Mutations in a minibinder against a Dehalococcoidia peptidase A2 domain protein

The target is a peptidase A2 domain-containing protein from a Dehalococcoidia bacterium. Its site consists mostly of strands, with neighbouring loops and a short helical patch.

Target: MGTLTEVIGVVSSDRQRFEPVEALVDTGATYTMLPSSLLRDLGITPIETRTFILADGQSIQRDIGEAVVQIGDRALTTLVVFADDEAMPLLGAFTLEGFSLAPDPVRQQLVSVTALAVGILEVNQDGEVTQSLVDPHQKQSSARRA

Starting binder, 89 residues: MRRLRRLSRRFIRRVRRRVFRELRRVAREIARILRELGFGKGSREYEHTFLRYVDFDGLVFVAHVTVRQLPNGNVKLTVALYLMNEERR

Predicted structure:
């Protein structure tokens, strides 16, 4: 079970408290997942319900909310999934991307990354792959650079 | 951050070309597998994120890939490419 964990701070909605949480770094999870009771106790409420497909192909519905999460010296707002209280907290890819972090599997720690490019690939039903790129000179969003 | 590295636009295009060429092959394979497993029928939505590490010219790059199956049955990969900086310590 060679795994990477990170202690993150989950900040209450009024920003007066935070709760340290040991989370498994799981880049296979799109979103960070935290116990529902923890989120409710911190005053974080759902903003939508979304359907997720689990690794075994099962689909489930879970609530999503917004939470300020601290990693190291930085705190950022991220999406969090209201997970079962018994589930292992997960630090997901969306949060890591927002912090500009990626796991380094050799050193078993999070390291910073520098964004270079974004692109889209789409595969149609005939197996043809098209690349729907945002041309950096025409459609590059300056907000994505900030 | 040990040292700010300046990357030319030409270098970034080379890295992007190499990574996306490989990811096109990966995308086709993922789509084939999803169809064989029956995903995409009956409006079931599929979303999965994974990382792909690529060594290029002595540097390590990471592609964050989010795979979605669209309602029309097409498979969409959103790719964000990053340079992985050296140790933070």
């Amino acid at each position: 079970m060679g795994t990477l964990t990170e202690v993150i701070g989950v900040v209450s909605s009024d920003r007066q408290r935070f709760e340290p949480v040991e989370a498994l770094v799981d880049t296979g999870a799109t979103y960070t997942m935290l116990p529902s009771s923890l989120l409710r106790d911190l005053g974080i409420t759902p903003i939508e319900t979304r359907t997720f497909i689990l690794a075994d192909g099962q689909s489930i519905q879970r609530d999503i909310g917004e939470a300020v999460v601290q990693i190291g010296d930085r705190a950022l707002t991220t999406l969090v999934v209201f997970a079962d209280d018994e589930a292992m907290p997960l630090l997901g890819a969306f949060t890591l991307e927002g912090f500009s972090l990626a796991p380094d599997p050799v050193r078993q720690q999070l390291v910073s990354v520098t964004a270079l490019a974004v692109g889209i690939l789409e595969v149609n039903q005939d197996g043809e792959v098209t690349q729907s790129l945002v041309d950096p000179h025409q459609k590059q969003s300056s907000a994505r650079r900030a | 951050m040990r040292r700010l590295r300046r990357l030319s636009r030409r270098f970034i295009r080379r890295v992007r070309r190499r990574v996306f060429r490989e990811l096109r092959r990966v995308a086709r394979e993922i789509a084939r597998i999803l169809r064989e497993l029956g995903f995409g029928k009956g409006s079931r939505e599929y979303e999965h994120t994974f990382l792909r590490y690529v060594d290029f010219d002595g540097l390590v790059f990471v592609a964050h890939v989010t795979v979605r199956q669209l309602p029309n049955g097409n498979v969409k990969l959103t790719v964000a490419l990053y340079l992985m900086n050296e140790e933070r310590r």

All structures and outcomes here are computed, and real binding may differ. Each candidate is built on the working design, the best so far, and replaces it only if predicted to be better. Residues belong to the binder unless marked as the target's. Initially, binder residues 75–85 pair backbone to backbone with target residues 112–123.

1. R16->Q/R35->F/Y82->H. R16 grazes target A117, R35 grazes target N124 and Q125, and Y82 hydrogen-bonds to target E97 while packing on target V113–A115. This binder is predicted to outbind the starting design, and all three mutations are carried forward. Q16 packs on target A117 and L133, and F35 on target N124 and Q125, while H82 loses the hydrogen bond. Closer helix packing may explain the gain.

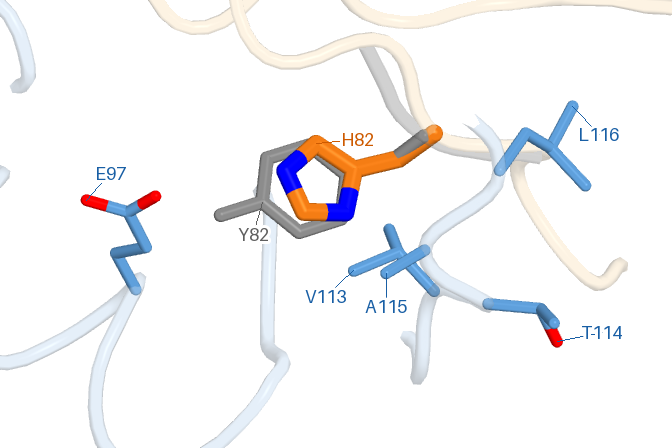
Y82->H beside target E97 and V113–L116, with the old side chain gray, the new one orange and target residues blue. These views use one predicted model apiece and draw its polar contacts as dashes; the text follows the consensus of the predictions, so the two can differ.

2. H48->E/Y53->E/M84->Y. H48 rests on target G28, Y53 hydrogen-bonds to the backbone of target P103, and M84 packs on target D104 and V111. The result is likely a far poorer binder than the working design. No reliable pose emerges, so the cause is uncertain, although a glutamate at 53 could not donate tyrosine's hydrogen bond.

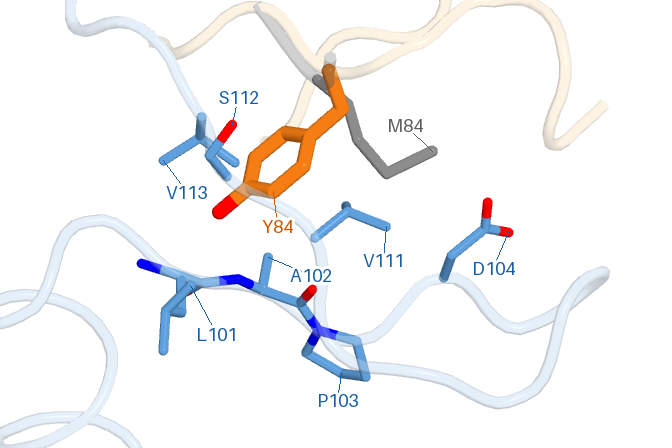
M84->Y near target L101–D104 and V111–V113, with the candidate overlaid on the working design's pose.

3. L23->F/A80->F/R88->Y. These positions lightly touch target L121, target E97, A117 and V118, and target S112, respectively. The modelled interaction suffers. F80 packs on target E97 and V118, and Y88 on target V111, but R9 loses its bonds to target D135 and H137, and F39 leaves target I53. The added bulk may disturb the fit elsewhere.

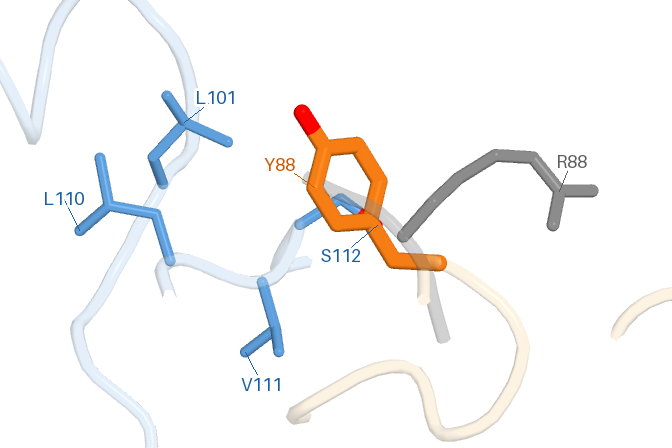
R88->Y beside target L101 and L110–S112.

4. F35->M/L81->T. F35 packs on target N124 and Q125, while L81 packs on target L116 and shares backbone bonds with target L116 and A117. If tested, this candidate should come out level with the working design, which stays. M35 retains target Q125, and T81 keeps only the backbone bonds, suggesting that leucine's packing is dispensable here.

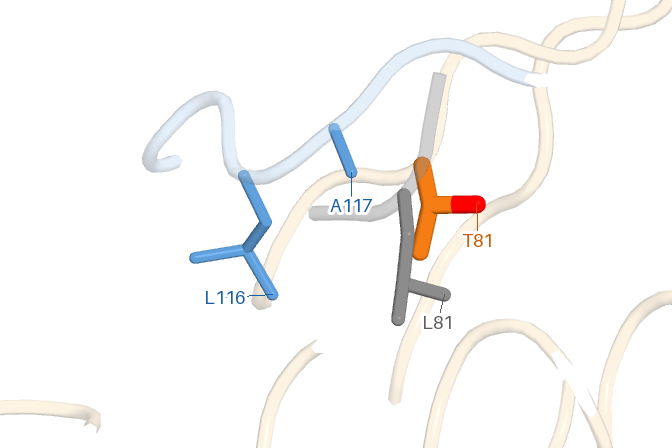
L81->T beside target L116 and A117.

5. F39->S/V75->L/L81->I. F39 packs on target I53, V75 pairs with target V123, and L81 lies against target L116. The computed binding verdict is a decline. Strand pairing survives and I81 packs on target A117, but S39 makes no lasting contact. Losing the hydrophobic cover on target I53 is one possible cause.

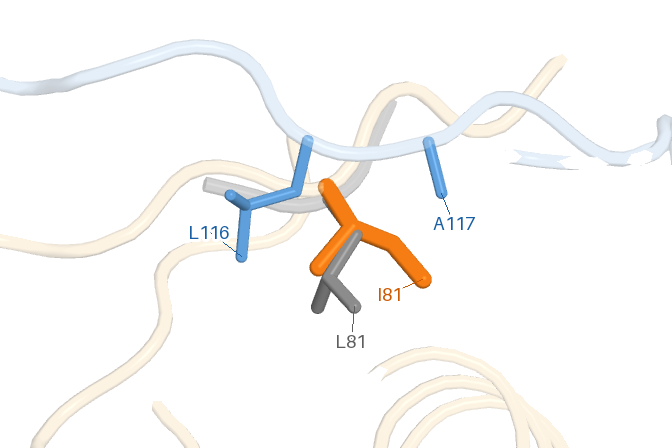
L81->I beside target L116 and A117.

6. F35->Y/T78->I/L83->G. F35 meets target N124 and Q125, T78 brushes target V118 and G119, and L83 pairs with target T114 while packing on target L116. With these mutations, binding is expected to weaken. Y35 packs only on target Q125, and I78 adds little. G83 keeps the backbone pairing, but glycine offers no packing and may loosen the strand.

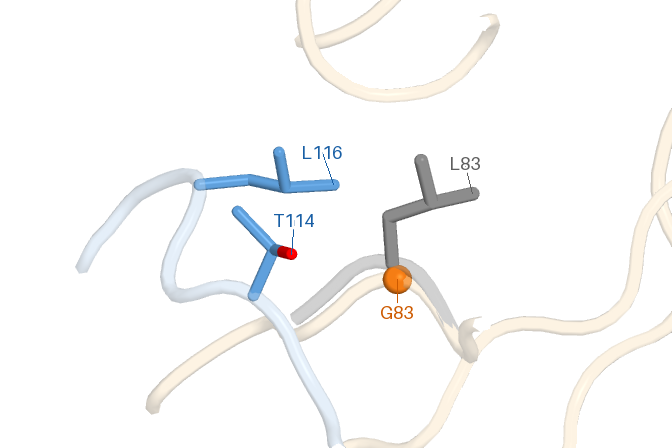
L83->G beside target T114 and L116.

7. R13->K/F50->P. R13 has no persistent target contact, and F50 only grazes target T27. This binder is predicted to underperform the working design by a wide margin. K13 brushes target D135, and P50 holds no contact. Such small contact changes explain little, but proline lacks an amide hydrogen and may distort the binder's first strand.

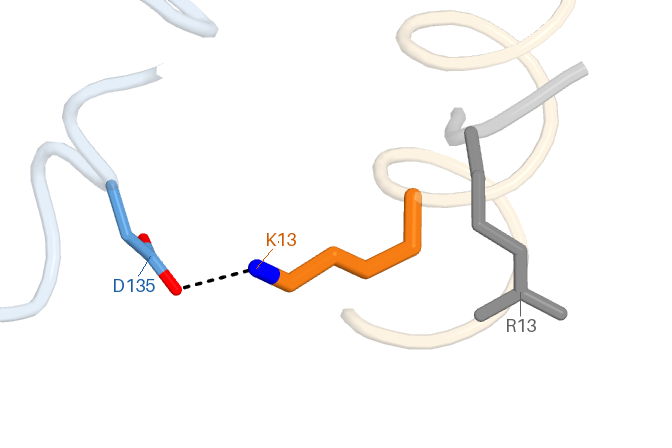
R13->K near target D135.

8. L77->K/N85->H/R89->V. L77 pairs with target L121, N85 hydrogen-bonds to target S112 and T114, and R89 forms a salt bridge with target E6 and packs on target L101, L110 and V111. This is likely a poorer binder than the working design. Pairing persists, but H85 loses the side-chain bond to target S112, V89 moves onto that residue, and R88 takes over the salt bridge. The rearranged tail may fit less well.

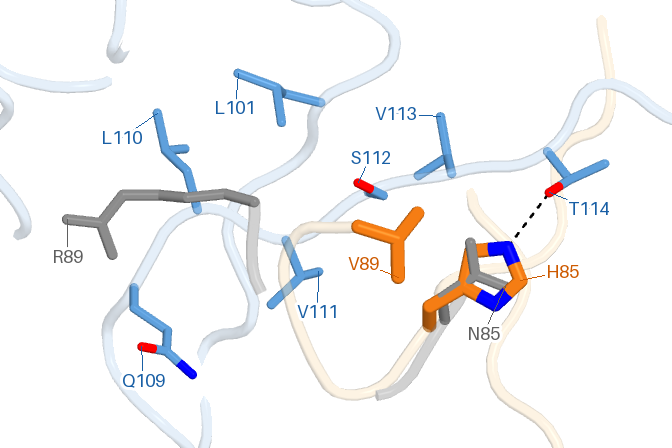
N85->H/R89->V beside target L101 and Q109–T114.

9. Y53->L/N85->S. Y53 contacts target P103 and P105, and N85 bonds to target S112 and T114. The predicted interaction suffers greatly. The pose shifts, leaving L53 on target F94 and S85 bonded to target E97. The original hydrogen bonds probably help position the binder, though the two mutations cannot be separated.

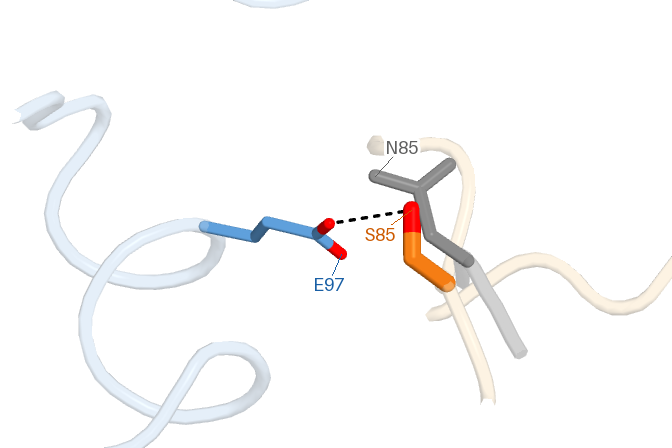
N85->S near target E97, with the working design overlaid on the candidate's pose.

10. Q16->L/H48->S/E86->D. Q16 packs on target A117 and L133, H48 on target G28, and E86 forms a salt bridge with target R107. In a test, this candidate should finish even with the working design. L16 retains target L133, S48 grazes target T30, and D86 disengages. New packing by R13 and L23 on target L133 and L121 may offset the losses.

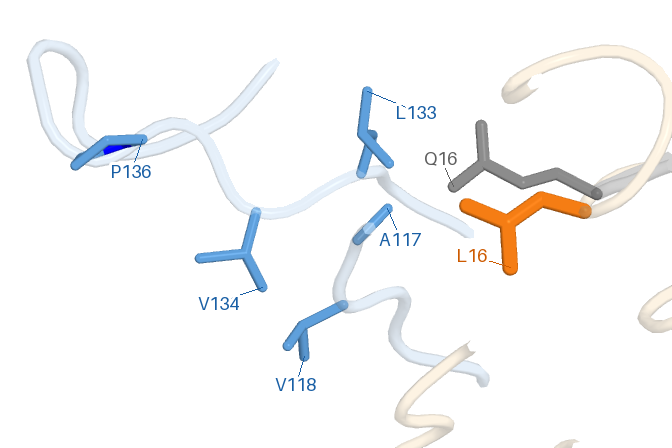
Q16->L beside target A117, V118, L133, V134 and P136.

11. R3->H/K76->N/V79->P. R3 has no stable contact, K76 packs on target I120, and V79 pairs with target G119. The verdict on modelled binding is much worse. The binder finds no dependable placement. Proline at 79 is the leading suspect, since it cannot donate a backbone hydrogen bond to the partner strand.

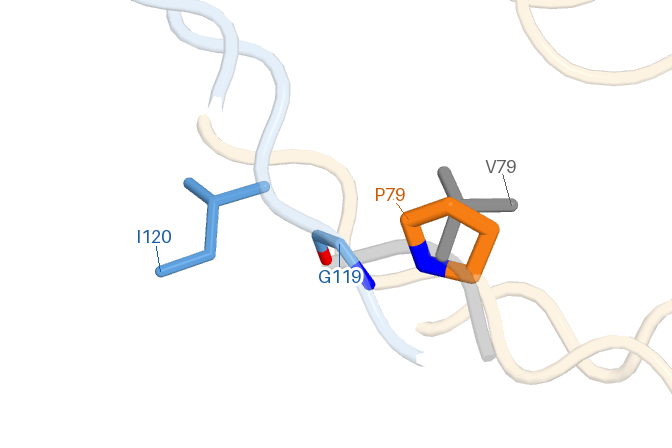
V79->P beside target G119 and I120.

12. Q16->E/K76->R/M84->I. Q16 packs on target A117 and L133, K76 on target I120, and M84 on target D104 and V111. Once these are applied, the predicted hold on the target weakens. R76 adds a salt bridge to target E122, but E16 loses target L133 and I84 loses target D104. Branched isoleucine may lack methionine's flexible reach.

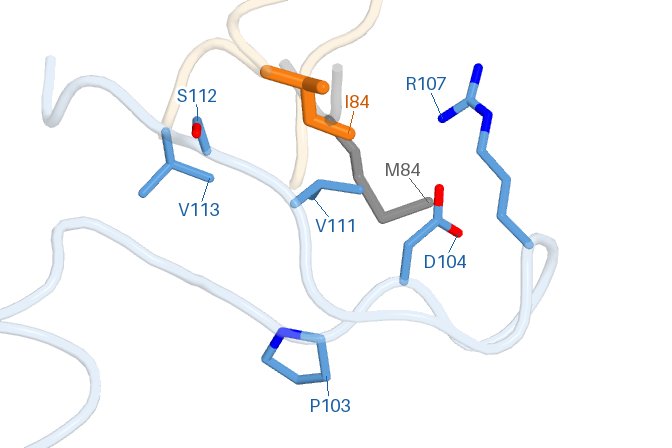
M84->I near target P103, D104, R107 and V111–V113.

13. R9->E/E45->Q/R88->E. R9 forms a salt bridge with target D135 and a hydrogen bond with target H137, while E45 and R88 skim target T51 and S112. This binder is predicted to match the working design. E9 has no sustained contact, and R89 loses its salt bridge to target E6. These peripheral interactions apparently contribute little, so their loss is a weak explanation for earlier declines.

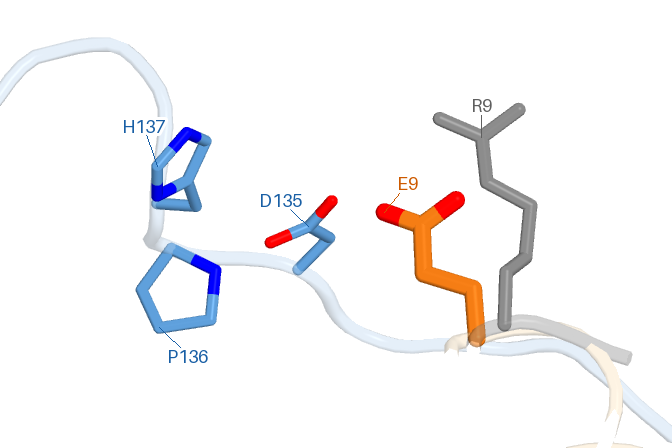
R9->E near target D135, P136 and H137.

14. Y46->R/V62->A/N74->S. Y46 packs on target I53 and V62 on target A102, while N74 hydrogen-bonds to target E122 and packs along target E122–N124. The candidate is likely a much weaker binder than the working design. No credible pose is obtained. Altering three separate contact points together may leave too little to seat it.

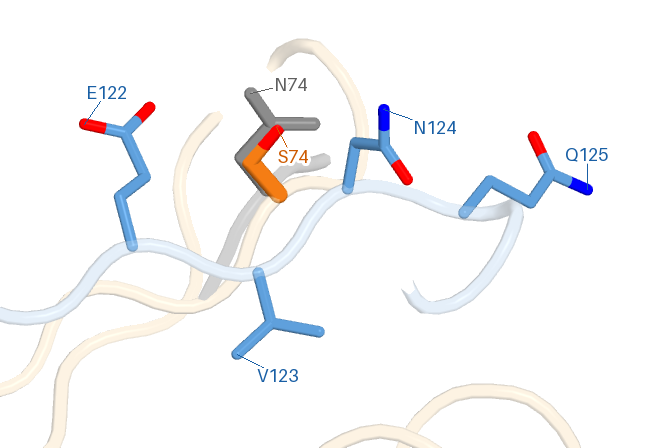
N74->S near target E122–Q125, with the candidate overlaid on the working design's pose.

15. T49->S/K76->R/V79->I. T49 contacts target T30 and A93, K76 packs on target I120, and V79 pairs with target G119. The computed interaction benefits, and this becomes the working design. S49 retains target T30, L51 gains backbone pairing with target T27, R76 bridges to target E122, and I79 reaches target L121. Isoleucine plausibly adds hydrophobic contact while still suiting a strand. R76 also appears in candidate 12, so it does not ensure a gain.

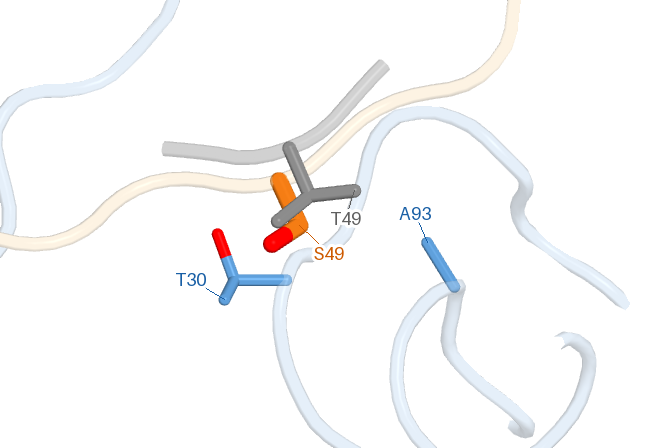
T49->S beside target T30 and A93.

16. L51->A/L81->E. L51 pairs with target T27 and packs on target T27 and A93, while L81 packs on target L116. If tested, this candidate should fall far behind the working design. A51 retains only packing on target T27, and E81 only its backbone bonds. Since threonine is tolerated at 81, the cost may come from charge beside hydrophobic residues, from truncating L51, or both.

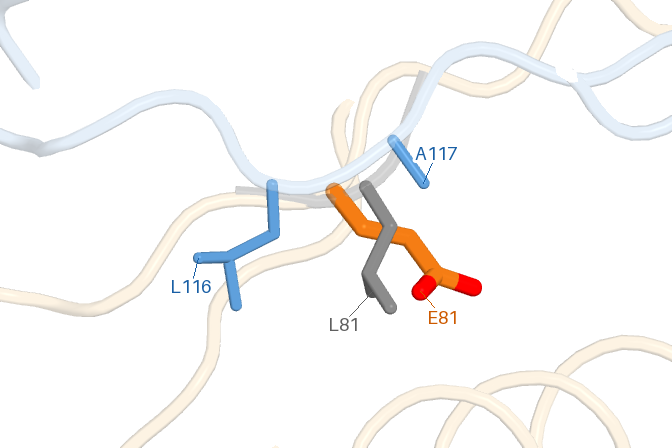
L81->E beside target L116 and A117.

17. H64->F/E87->D. H64 packs on target A93 and E97 and hydrogen-bonds to the latter, while E87 grazes target S112. The predicted binding verdict is an improvement, and both mutations join the working design. F64 packs on target E97 and A102, D87 has no regular contact, and E47 gains packing on target T30 and Y31. A nonpolar ring may suit this patch better than histidine, though neither mutation is tested alone.

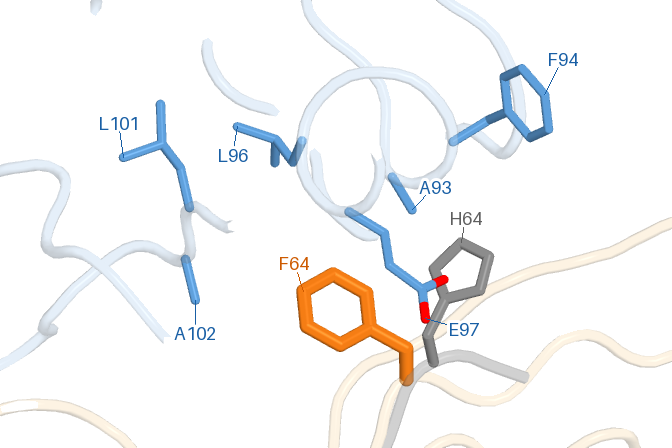
H64->F beside target A93, F94, L96, E97, L101 and A102.

18. F61->I/M84->N. F61 packs on target L116, and M84 on target V111 and V113. With this pair, the modelled grip on the target should loosen. I61 only just reaches target L116, and N84 exchanges its packing for a hydrogen bond to target D104. That bond probably fails to repay the lost hydrophobic contact.

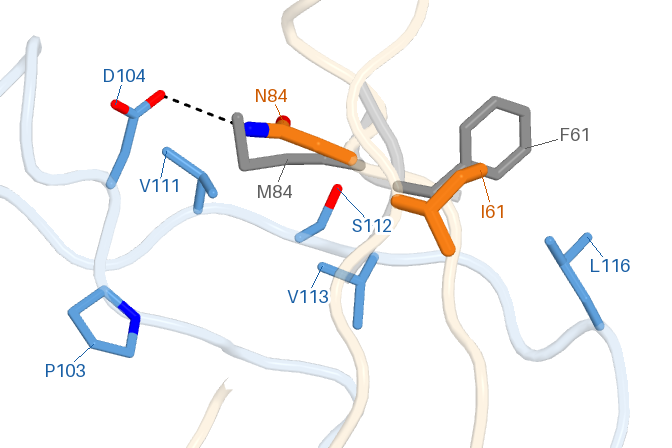
F61->I/M84->N near target P103, D104, V111–V113 and L116.

19. E45->L/R76->S. E45 packs on target T51, while R76 packs on target I120 and forms a salt bridge with target E122. This binder is expected to match the working design, which is retained. Both new side chains make only glancing contacts, suggesting that the salt bridge is not essential.

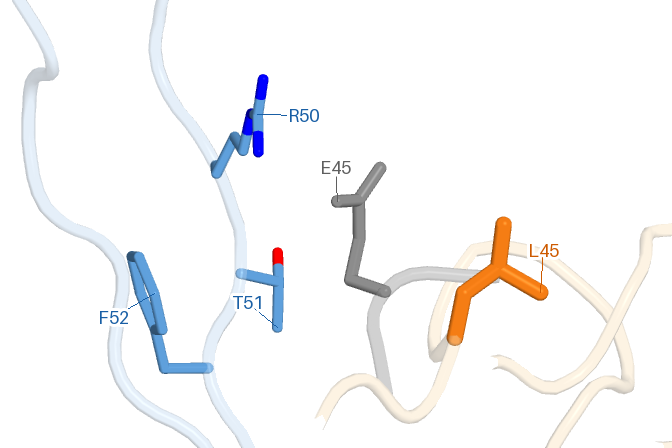
E45->L beside target R50, T51 and F52.

The best design overall is candidate 17, carrying R16->Q/R35->F/T49->S/H64->F/K76->R/V79->I/Y82->H/E87->D. It is predicted to bind far better than the starting design, with a confidently modelled interface.

Final binder: MRRLRRLSRRFIRRVQRRVFRELRRVAREIARILFELGFGKGSREYEHSFLRYVDFDGLVFVAFVTVRQLPNGNVRLTIALHLMNEDRR

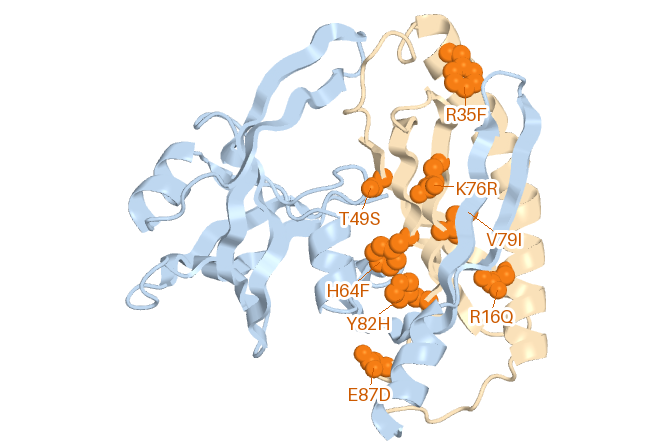
The final complex, with the target pale blue, the binder pale orange and side chains that differ from the start as orange spheres.

The predictions favor a binder that pairs with target S112–V123 through the backbone of positions 75, 77, 79, 81, 83 and 85, supported by hydrophobic side chains. These include I79 on target L121, F61 and L83 on target L116, M84 on target V111 and V113, and F64 by target A102. L51 and F39 add packing on target T27 and I53. The favored polar contacts are Y53 to the backbone of target P103, N74 to target E122, and N85 to target S112 and T114.

The predictions disfavor strand prolines, glycine at 83, glutamate at 81, and the replacements tried for Y53, M84 and N85, while the salt bridges from positions 9, 76, 86 and 89 appear optional. Because every candidate combines mutations, these preferences for individual positions remain inferences.